# Side-chain changes in a minibinder against a DUF3219 family protein

Target, a DUF3219 family protein from Bacillaceae: MVTEIYLDDYNLNITDYHEELNDELLFIRVDFKVTTEEYHDVTTLLYKGIFNLKVPDRDIECKVNIQEYSTSITNLYEKGQVGHFRLTLRKIEE

Starting design, a 63-residue minibinder: QNPLSERMRLEKDEKGQYWITLRFKPNDEDNLEILRQFIKLLERLPDMSDEEQVEEVRKILAQ

A model of the two together, with the target as the first chain:
């Protein structure tokens, strides 16, 4: 079970992991939780749009971009709230 | 016209939780601006109740 990935140097502890080959294109979907304290770091990371993805448990290292970004509706700035995020990444060719 | 309306959707899961999804088009030059507008929306939502957040997203989708 994959429990972490890296987008560039940023470590994400993930709660769900899925790989799919669709017409020879690799897609990776990850779910993760973001606390109020992590929110700005995560949104700053997303502005980059393109990453070197590392998935140590799968021995994967490749360049990806963002296909889809999902978040649950919740008041992330109230104490004790945790946002649920889903990120769908597509492998891009060098 | 709001560029988010074409790229964003509001979904309700089986538990009743609402989700906002933003989809990017491959090689679209507008992707960064769309992402910027989405993040600005996310920065406004914390001041709203869950119901107000859903209504705000629906307003954007109707544009």
């Amino acid at each position: 079970m994959v429990t972490e990935i890296y987008l560039d140097d940023y470590n994400l502890n993930i709660t769900d992991y899925h790989e799919e080959l669709n017409d020879e294109l690799l897609f990776i979907r990850v779910d993760f939780k973001v606390t109020t304290e992590e929110y700005h770091d995560v949104t700053t990371l997303l502005y980059k749009g393109i990453f070197n993805l590392k998935v140590p448990d799968r021995d994967i290292e490749c360049k990806v971009n963002i296909q889809e970004y999902s978040t649950s509706i919740t008041n992330l700035y109230e104490k004790g709230q945790v946002g649920h995020f889903r990120l769908t990444l597509r492998k891009i060719e060098e | 016209q709001n560029p988010l309306s074409e790229r964003m959707r509001l979904e309700k899961d089986e538990k009743g939780q609402y989700w906002i999804t933003l989809r990017f088009k491959p090689n679209d030059e507008d992707n960064l601006e769309i992402l910027r507008q989405f993040i600005k929306l996310l920065e406004r939502l914390p001041d709203m109740s869950d119901e107000e957040q859903v209504e705000e997203v629906r307003k954007i989708l109707a544009q």

The site combined a target strand with neighboring helical residues. The binder's second strand paired with the target backbone, matching binder Y18, I20, L22 and F24 to target I73, T71, Y69 and Q67. The binder's second helix lay against target Y39, T43, Y47 and Y69, and its third helix reached target loop residue I73.

All structures and binding outcomes described here came from computational prediction, with no laboratory measurement. Each round modified the best design so far and was compared with it.

## Round 1: D47K

D47K, in the binder's second helix, gave a better predicted binder and was kept. The aspartate had no stable target contact, whereas lysine lay against target Y77. Nearby, binder P46 and M48 gained backbone hydrogen bonds to target L76 and N75, and binder D50 met target I73. Lysine's long chain can rest along an aromatic ring, which may have helped seat this region on the target loop.

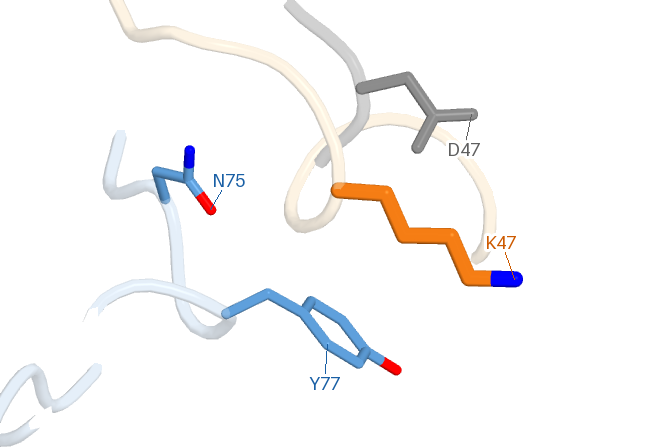
D47K beside target N75 and Y77, with the old side chain in gray, the new one in orange and target residues in blue. Only one of the repeated predictions is pictured each time, with dashes for its possible hydrogen bonds; only those that persist from model to model count as bonds in the text.

## Round 2: E43R

With E43R, also in the second helix, the design ranked about the same. Glutamate had only grazed target H40 and T43, while the longer arginine hydrogen-bonded to target T43 and T44. These bonds brought no evident advantage, and E43 stayed.

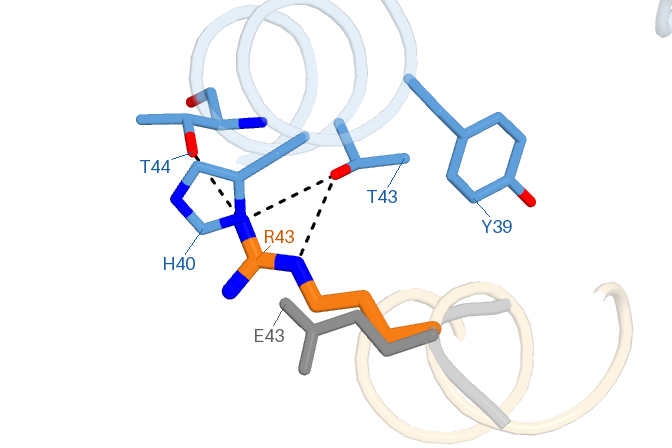
E43R with target Y39, H40, T43 and T44.

## Round 3: P46V

P46V left predicted binding essentially unchanged and was not adopted. Near the end of the second helix, valine reproduced proline's packing against target Y39 and L76 and its backbone bond to L76, as suits a similarly compact, nonpolar residue. Binder L42 lost a backbone hydrogen bond to target Y39.

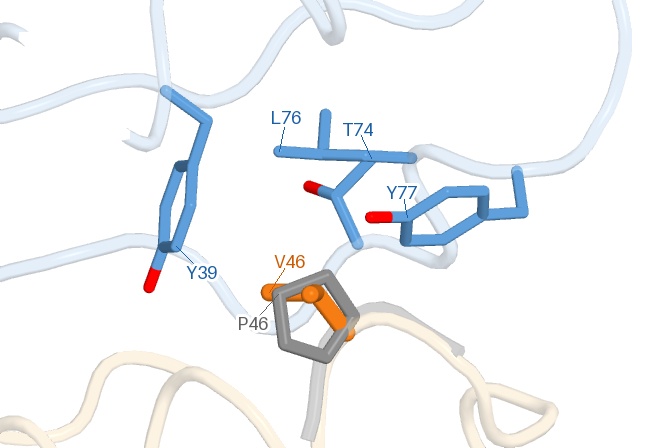
P46V among target Y39, T74, L76 and Y77.

## Round 4: L22I and K47N

Combining L22I and K47N produced a comparable predicted binder, so neither was kept. On the binder's pairing strand, isoleucine preserved the backbone bond and packing with target Y69. Asparagine still touched target Y77 and added a hydrogen bond to it, but binder M48 lost its bond to target N75, and binder L35 left target Y69.

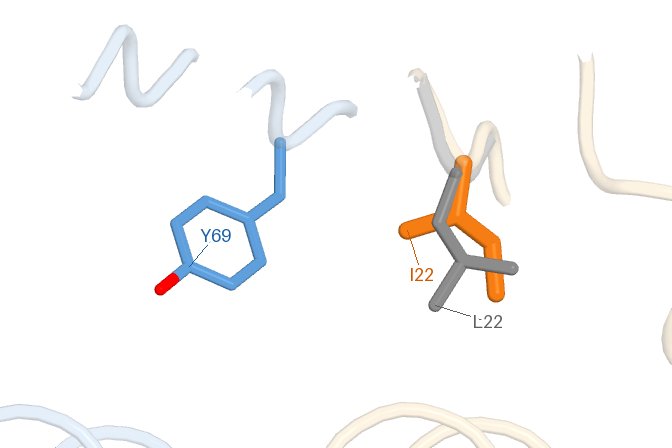
L22I next to target Y69.

## Round 5: F24L and P46V

Predicted binding was stronger with F24L and P46V, and both were carried forward. Leucine retained the strand pairing with target Q67 and added a backbone bond there, but gave up phenylalanine's contact with target I66. Valine again matched proline's contacts. In the binder's second helix, L35 moved from target Y47 to I66, R36 bonded to the backbone of target Y47, and I39 reached target L46.

Since P46V alone had been neutral, the gain probably required F24L, alone or together with valine. The smaller side chain may have let the helix settle differently.

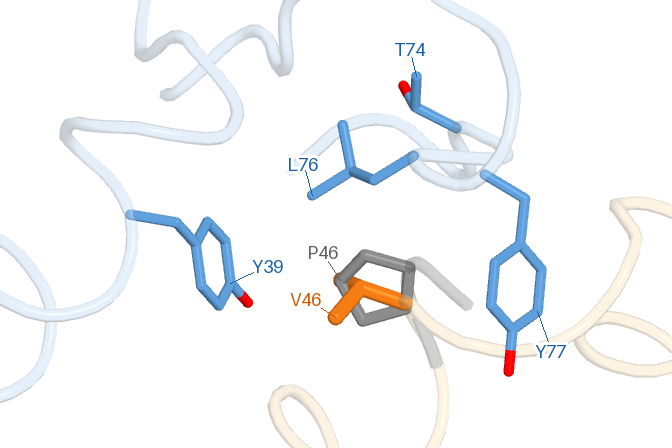
P46V facing target Y39, T74, L76 and Y77.

## Round 6: L22S and L35V

The design with L22S and L35V ranked far worse and was discarded. Serine held the backbone bond to target Y69. Valine exchanged leucine's contact with target I66 for packing and a backbone bond with Y69, and binder R36 lost its bond to target Y47. Shrinking two leucines may have loosened the nonpolar packing between strand and helix, although their separate effects were unresolved.

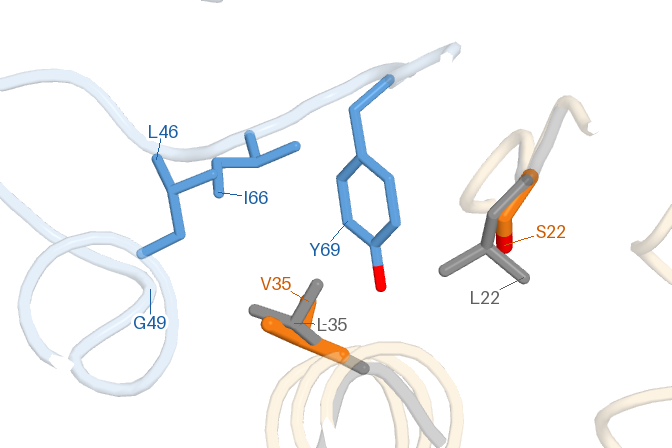
L35V and L22S with target L46, G49, I66 and Y69.

## Round 7: I20L

I20L made no appreciable difference to predicted binding, and I20 remained. This strand position kept its backbone bond to target T71 but stopped touching target I73. Binder L10 met I73 instead, possibly compensating.

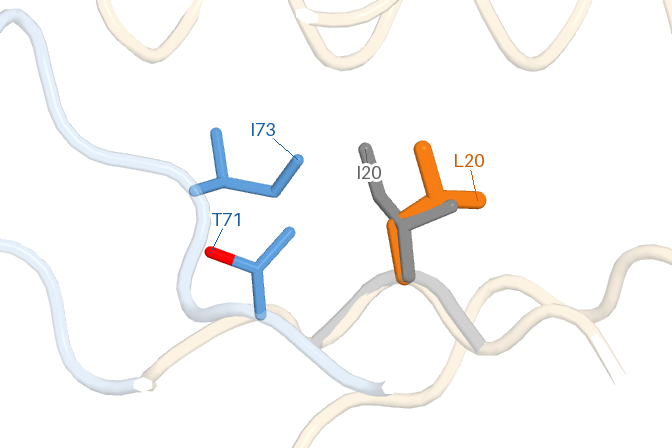
I20L beside target T71 and I73.

## Round 8: Q53V

Q53V, in the third helix, yielded a poorer predicted binder and was dropped. Glutamine had both touched target I73 and hydrogen-bonded to the backbone of target T74. Valine, with no polar side-chain group, kept only the packing. Binder Q17 and V46 also lost bonds to target I73 and L76, and binder K47 left target Y77, suggesting that glutamine helped position the binder along the whole loop.

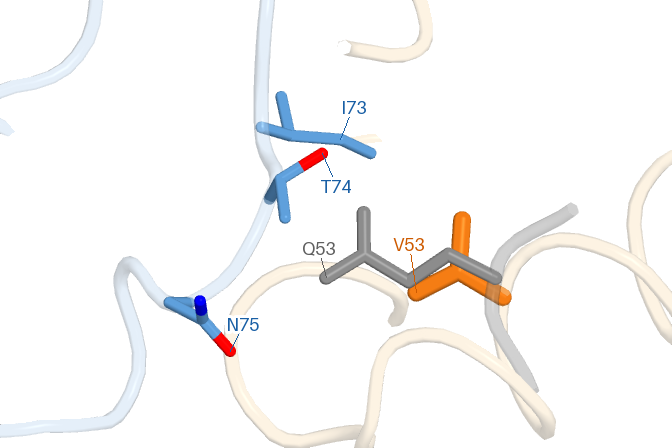
Q53V near target I73, T74 and N75.

## Round 9: W19L

Predicted binding was weaker after W19L, which was not retained. From the pairing strand, tryptophan had covered target S70, T71, S72 and H84, whereas leucine reached only S72. Binder Q17 also lost its bond to the backbone of target I73. A flat ring probably suited this strand surface better than a branched aliphatic group.

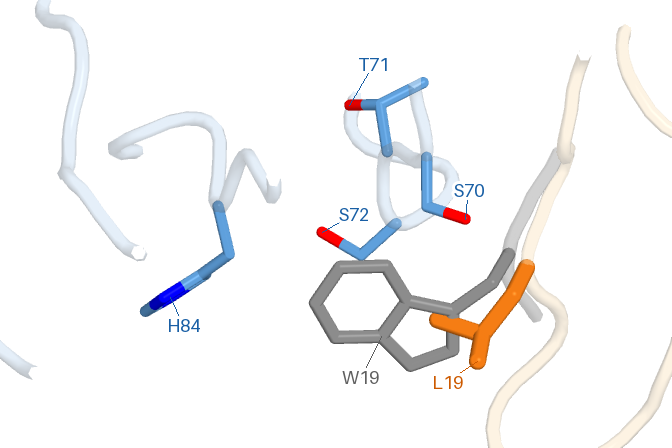
W19L with target S70, T71, S72 and H84.

## Round 10: L22Q

L22Q ranked worse, so leucine stayed. The backbone bond to target Y69 survived, but binder L24 lost one bond to target Q67, binder L35 left target I66, and binder R36 lost its bond to target Y47. Taken with the isoleucine and serine variants, this suggested that position 22 needed a nonpolar side chain to support its neighbors.

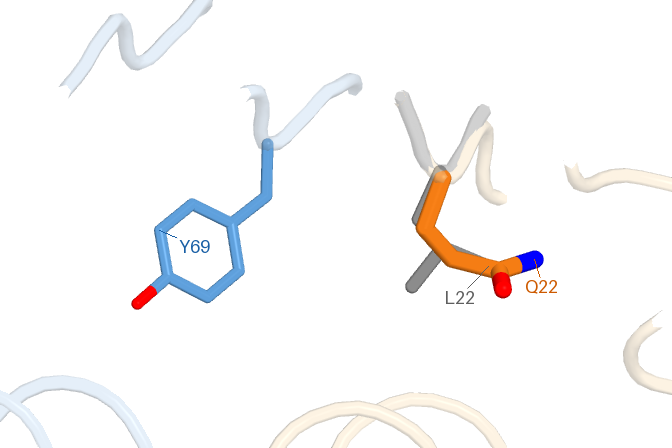
L22Q alongside target Y69.

## Round 11: W19Q and K47W

Together, W19Q and K47W ranked about level with the best design so far, and neither was adopted. Glutamine only brushed target T71 and S72, and binder Q17 lost its contacts with target S72 and I73. Tryptophan at binder position 47 covered target L76 as well as Y77, although binder D50 lost its bond to target N75. Broader loop packing may have offset the losses along the strand, but neither change was tested alone.

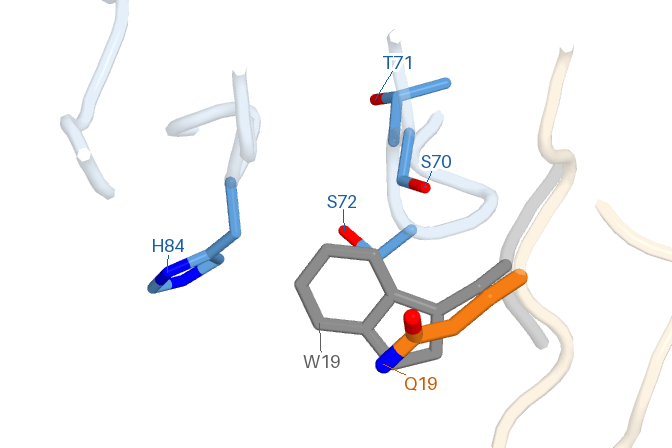
W19Q opposite target S70, T71, S72 and H84.

## Round 12: L32M and I39V

Predicted binding was similar with L32M and I39V, both in the second helix, and the pair was set aside. Methionine touched target G49 as leucine had. The shorter valine held target T43 and Y47 but no longer reached L46 or Y69, and binder R36 lost its bond to target Y47. The contacts did not explain why these losses were tolerated.

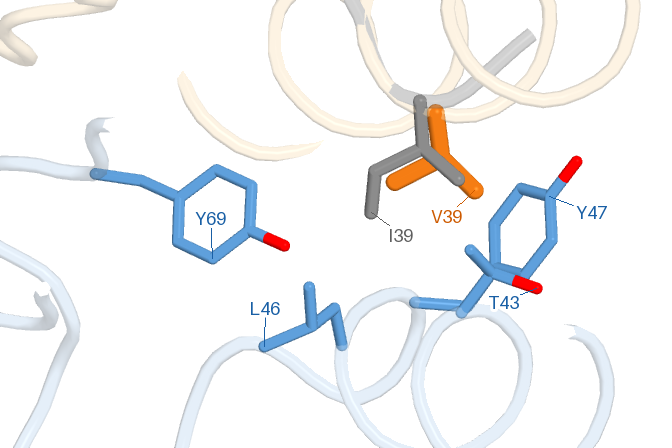
I39V among target T43, L46, Y47 and Y69.

## Round 13: I20F and F38I

I20F with F38I made a poorer predicted binder, and both were rejected. On the strand, the new phenylalanine kept the backbone pairing but leaned on target T71 instead of I73. On the helix, isoleucine made no lasting contact where binder F38 had met target Y69. Either crowding at position 20 or the lost ring contact could have contributed.

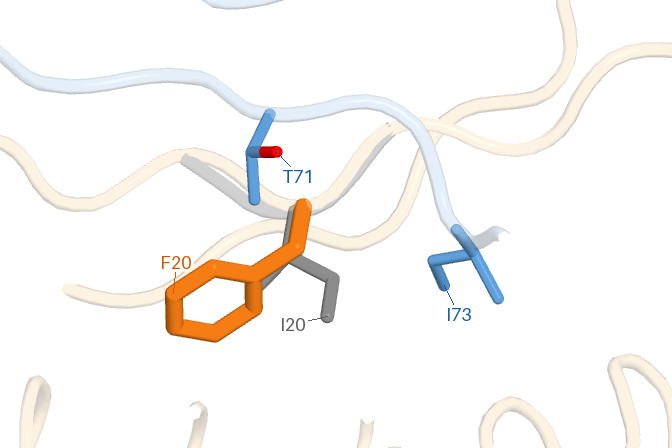
I20F with target T71 and I73.

## Round 14: I20L and L35M

The ranking held about steady with I20L and L35M, which were not carried forward. Binder L10 again took over position 20's contact with target I73. Methionine lay against target G49 and Y69 instead of I66, while binder L24, R36 and I39 each lost an interaction. Its flexible, nonpolar chain may have offered an equivalent way to fill this space.

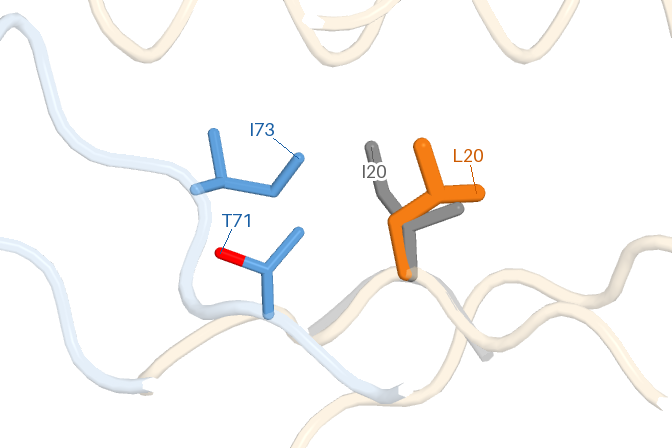
I20L near target T71 and I73.

## Round 15: W19F

W19F ranked better and became part of the best design so far. Phenylalanine retained packing on target T71 and S72, without tryptophan's contacts to S70 and H84. Binder R9 lost its salt bridge to target E68, and binder I39 left target T43. These losses did not account for the gain, though the contrast with W19L suggested that a compact aromatic ring fitted well.

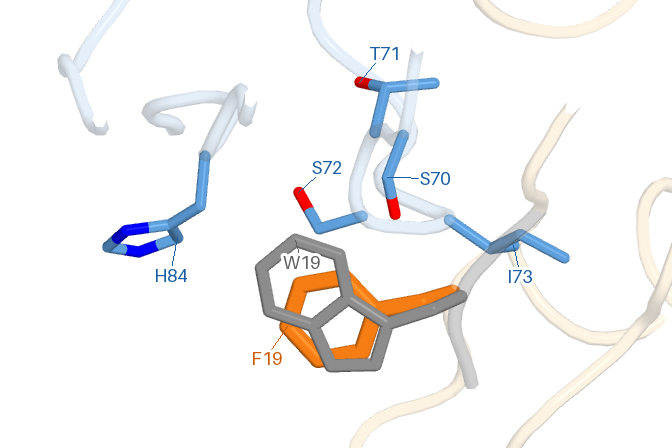
W19F beside target S70, T71, S72, I73 and H84.

## Round 16: L24I and F38S

L24I plus F38S gave a roughly equivalent predicted binder, and neither was kept. Isoleucine maintained the backbone pairing with target Q67 and also rested against it. Serine replaced ring packing on target Y69 with a hydrogen bond, while binder L22, I39 and L42 gained contacts with target Y69, T43 and F85, respectively. A ring at position 38 thus appeared dispensable in this setting.

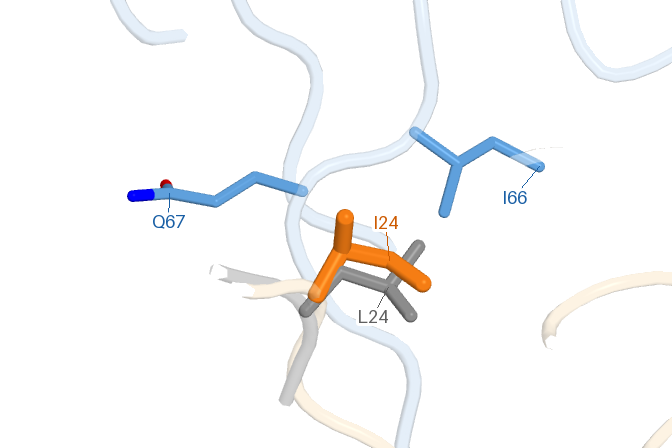
L24I next to target I66 and Q67.

## Round 17: Q53L

Q53L weakened predicted binding, and glutamine was retained. Like valine, leucine touched target I73 but could not bond to the backbone of target T74. Binder V46 and M48 lost their backbone bonds to target L76 and N75. Because leucine is close to glutamine in size, the missing amide was the likelier cause.

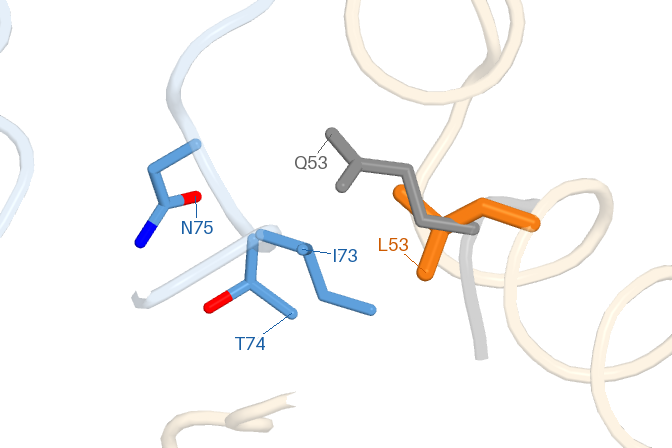
Q53L with target I73, T74 and N75.

## Round 18: L42A and E43R

The design carrying L42A and E43R was a better predicted binder, and both second-helix changes were kept. Alanine gave up leucine's packing on target Y69 and T71 and made a backbone hydrogen bond to target Y39. Where glutamate had bonded only to target T43, arginine bonded to T43 and T44 and lay against target Y39 and T43. Binder I20 gained packing on target T71.

E43R alone had been neutral in an earlier design. A smaller neighbor may have helped arginine fit, but alanine's own effect and the influence of intervening changes were not separated.

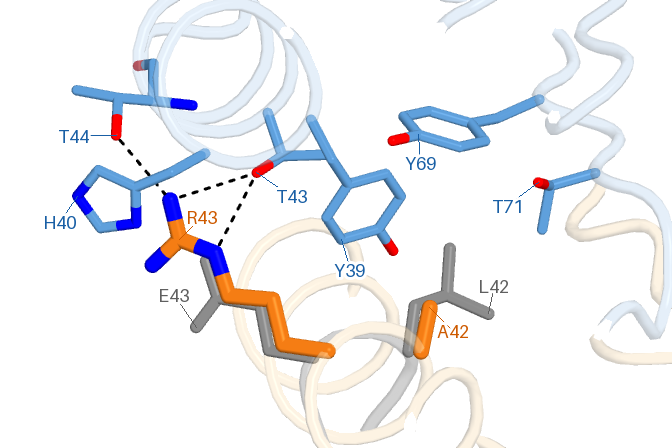
E43R and L42A with target Y39, H40, T43, T44, Y69 and T71.

## The final design

The best design overall carried W19F, F24L, L42A, E43R, P46V and D47K. It ranked far better than the starting design, and its interface was predicted with confidence.

Final sequence: QNPLSERMRLEKDEKGQYFITLRLKPNDEDNLEILRQFIKLARRLVKMSDEEQVEEVRKILAQ

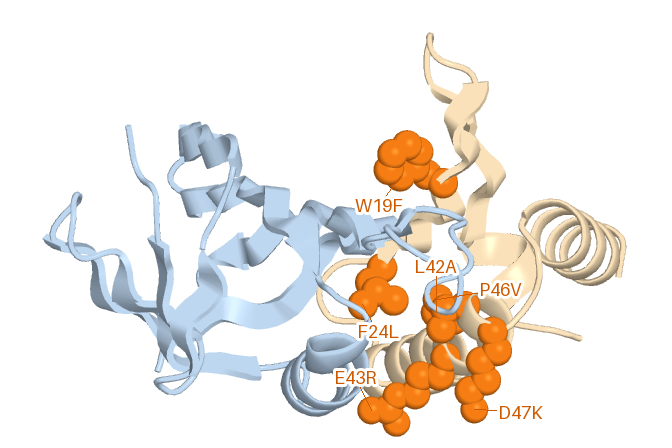
The final complex, with the target in pale blue, the binder in pale orange and side chains that differ from the start as orange spheres.

## What the target wants from a binder

The predictions favored a binder strand whose positions 18, 20, 22 and 24 paired with the target backbone from I73 to Q67. Side chains still mattered along this strand: phenylalanine did best at 19, and leucine or isoleucine suited 20, 22 and 24.

On the binder's second helix, the predictions favored nonpolar residues at 35 and 39, facing target L46, Y47, I66 and Y69, and alanine at 42 combined with arginine at 43, facing target Y39, T43 and T44. The target loop was best served by compact binder V46 against target L76, the long chain of binder K47 on target Y77, and binder Q53 bonding to the backbone of target T74.

The binder choices to avoid were aspartate at 47, leucine at 19, polar residues at 22, aliphatic replacements at 53, and I20F combined with F38I. Extra hydrogen bonds did not reliably strengthen predicted binding, and several poorer designs kept the changed residue's backbone pairing while losing contacts around it.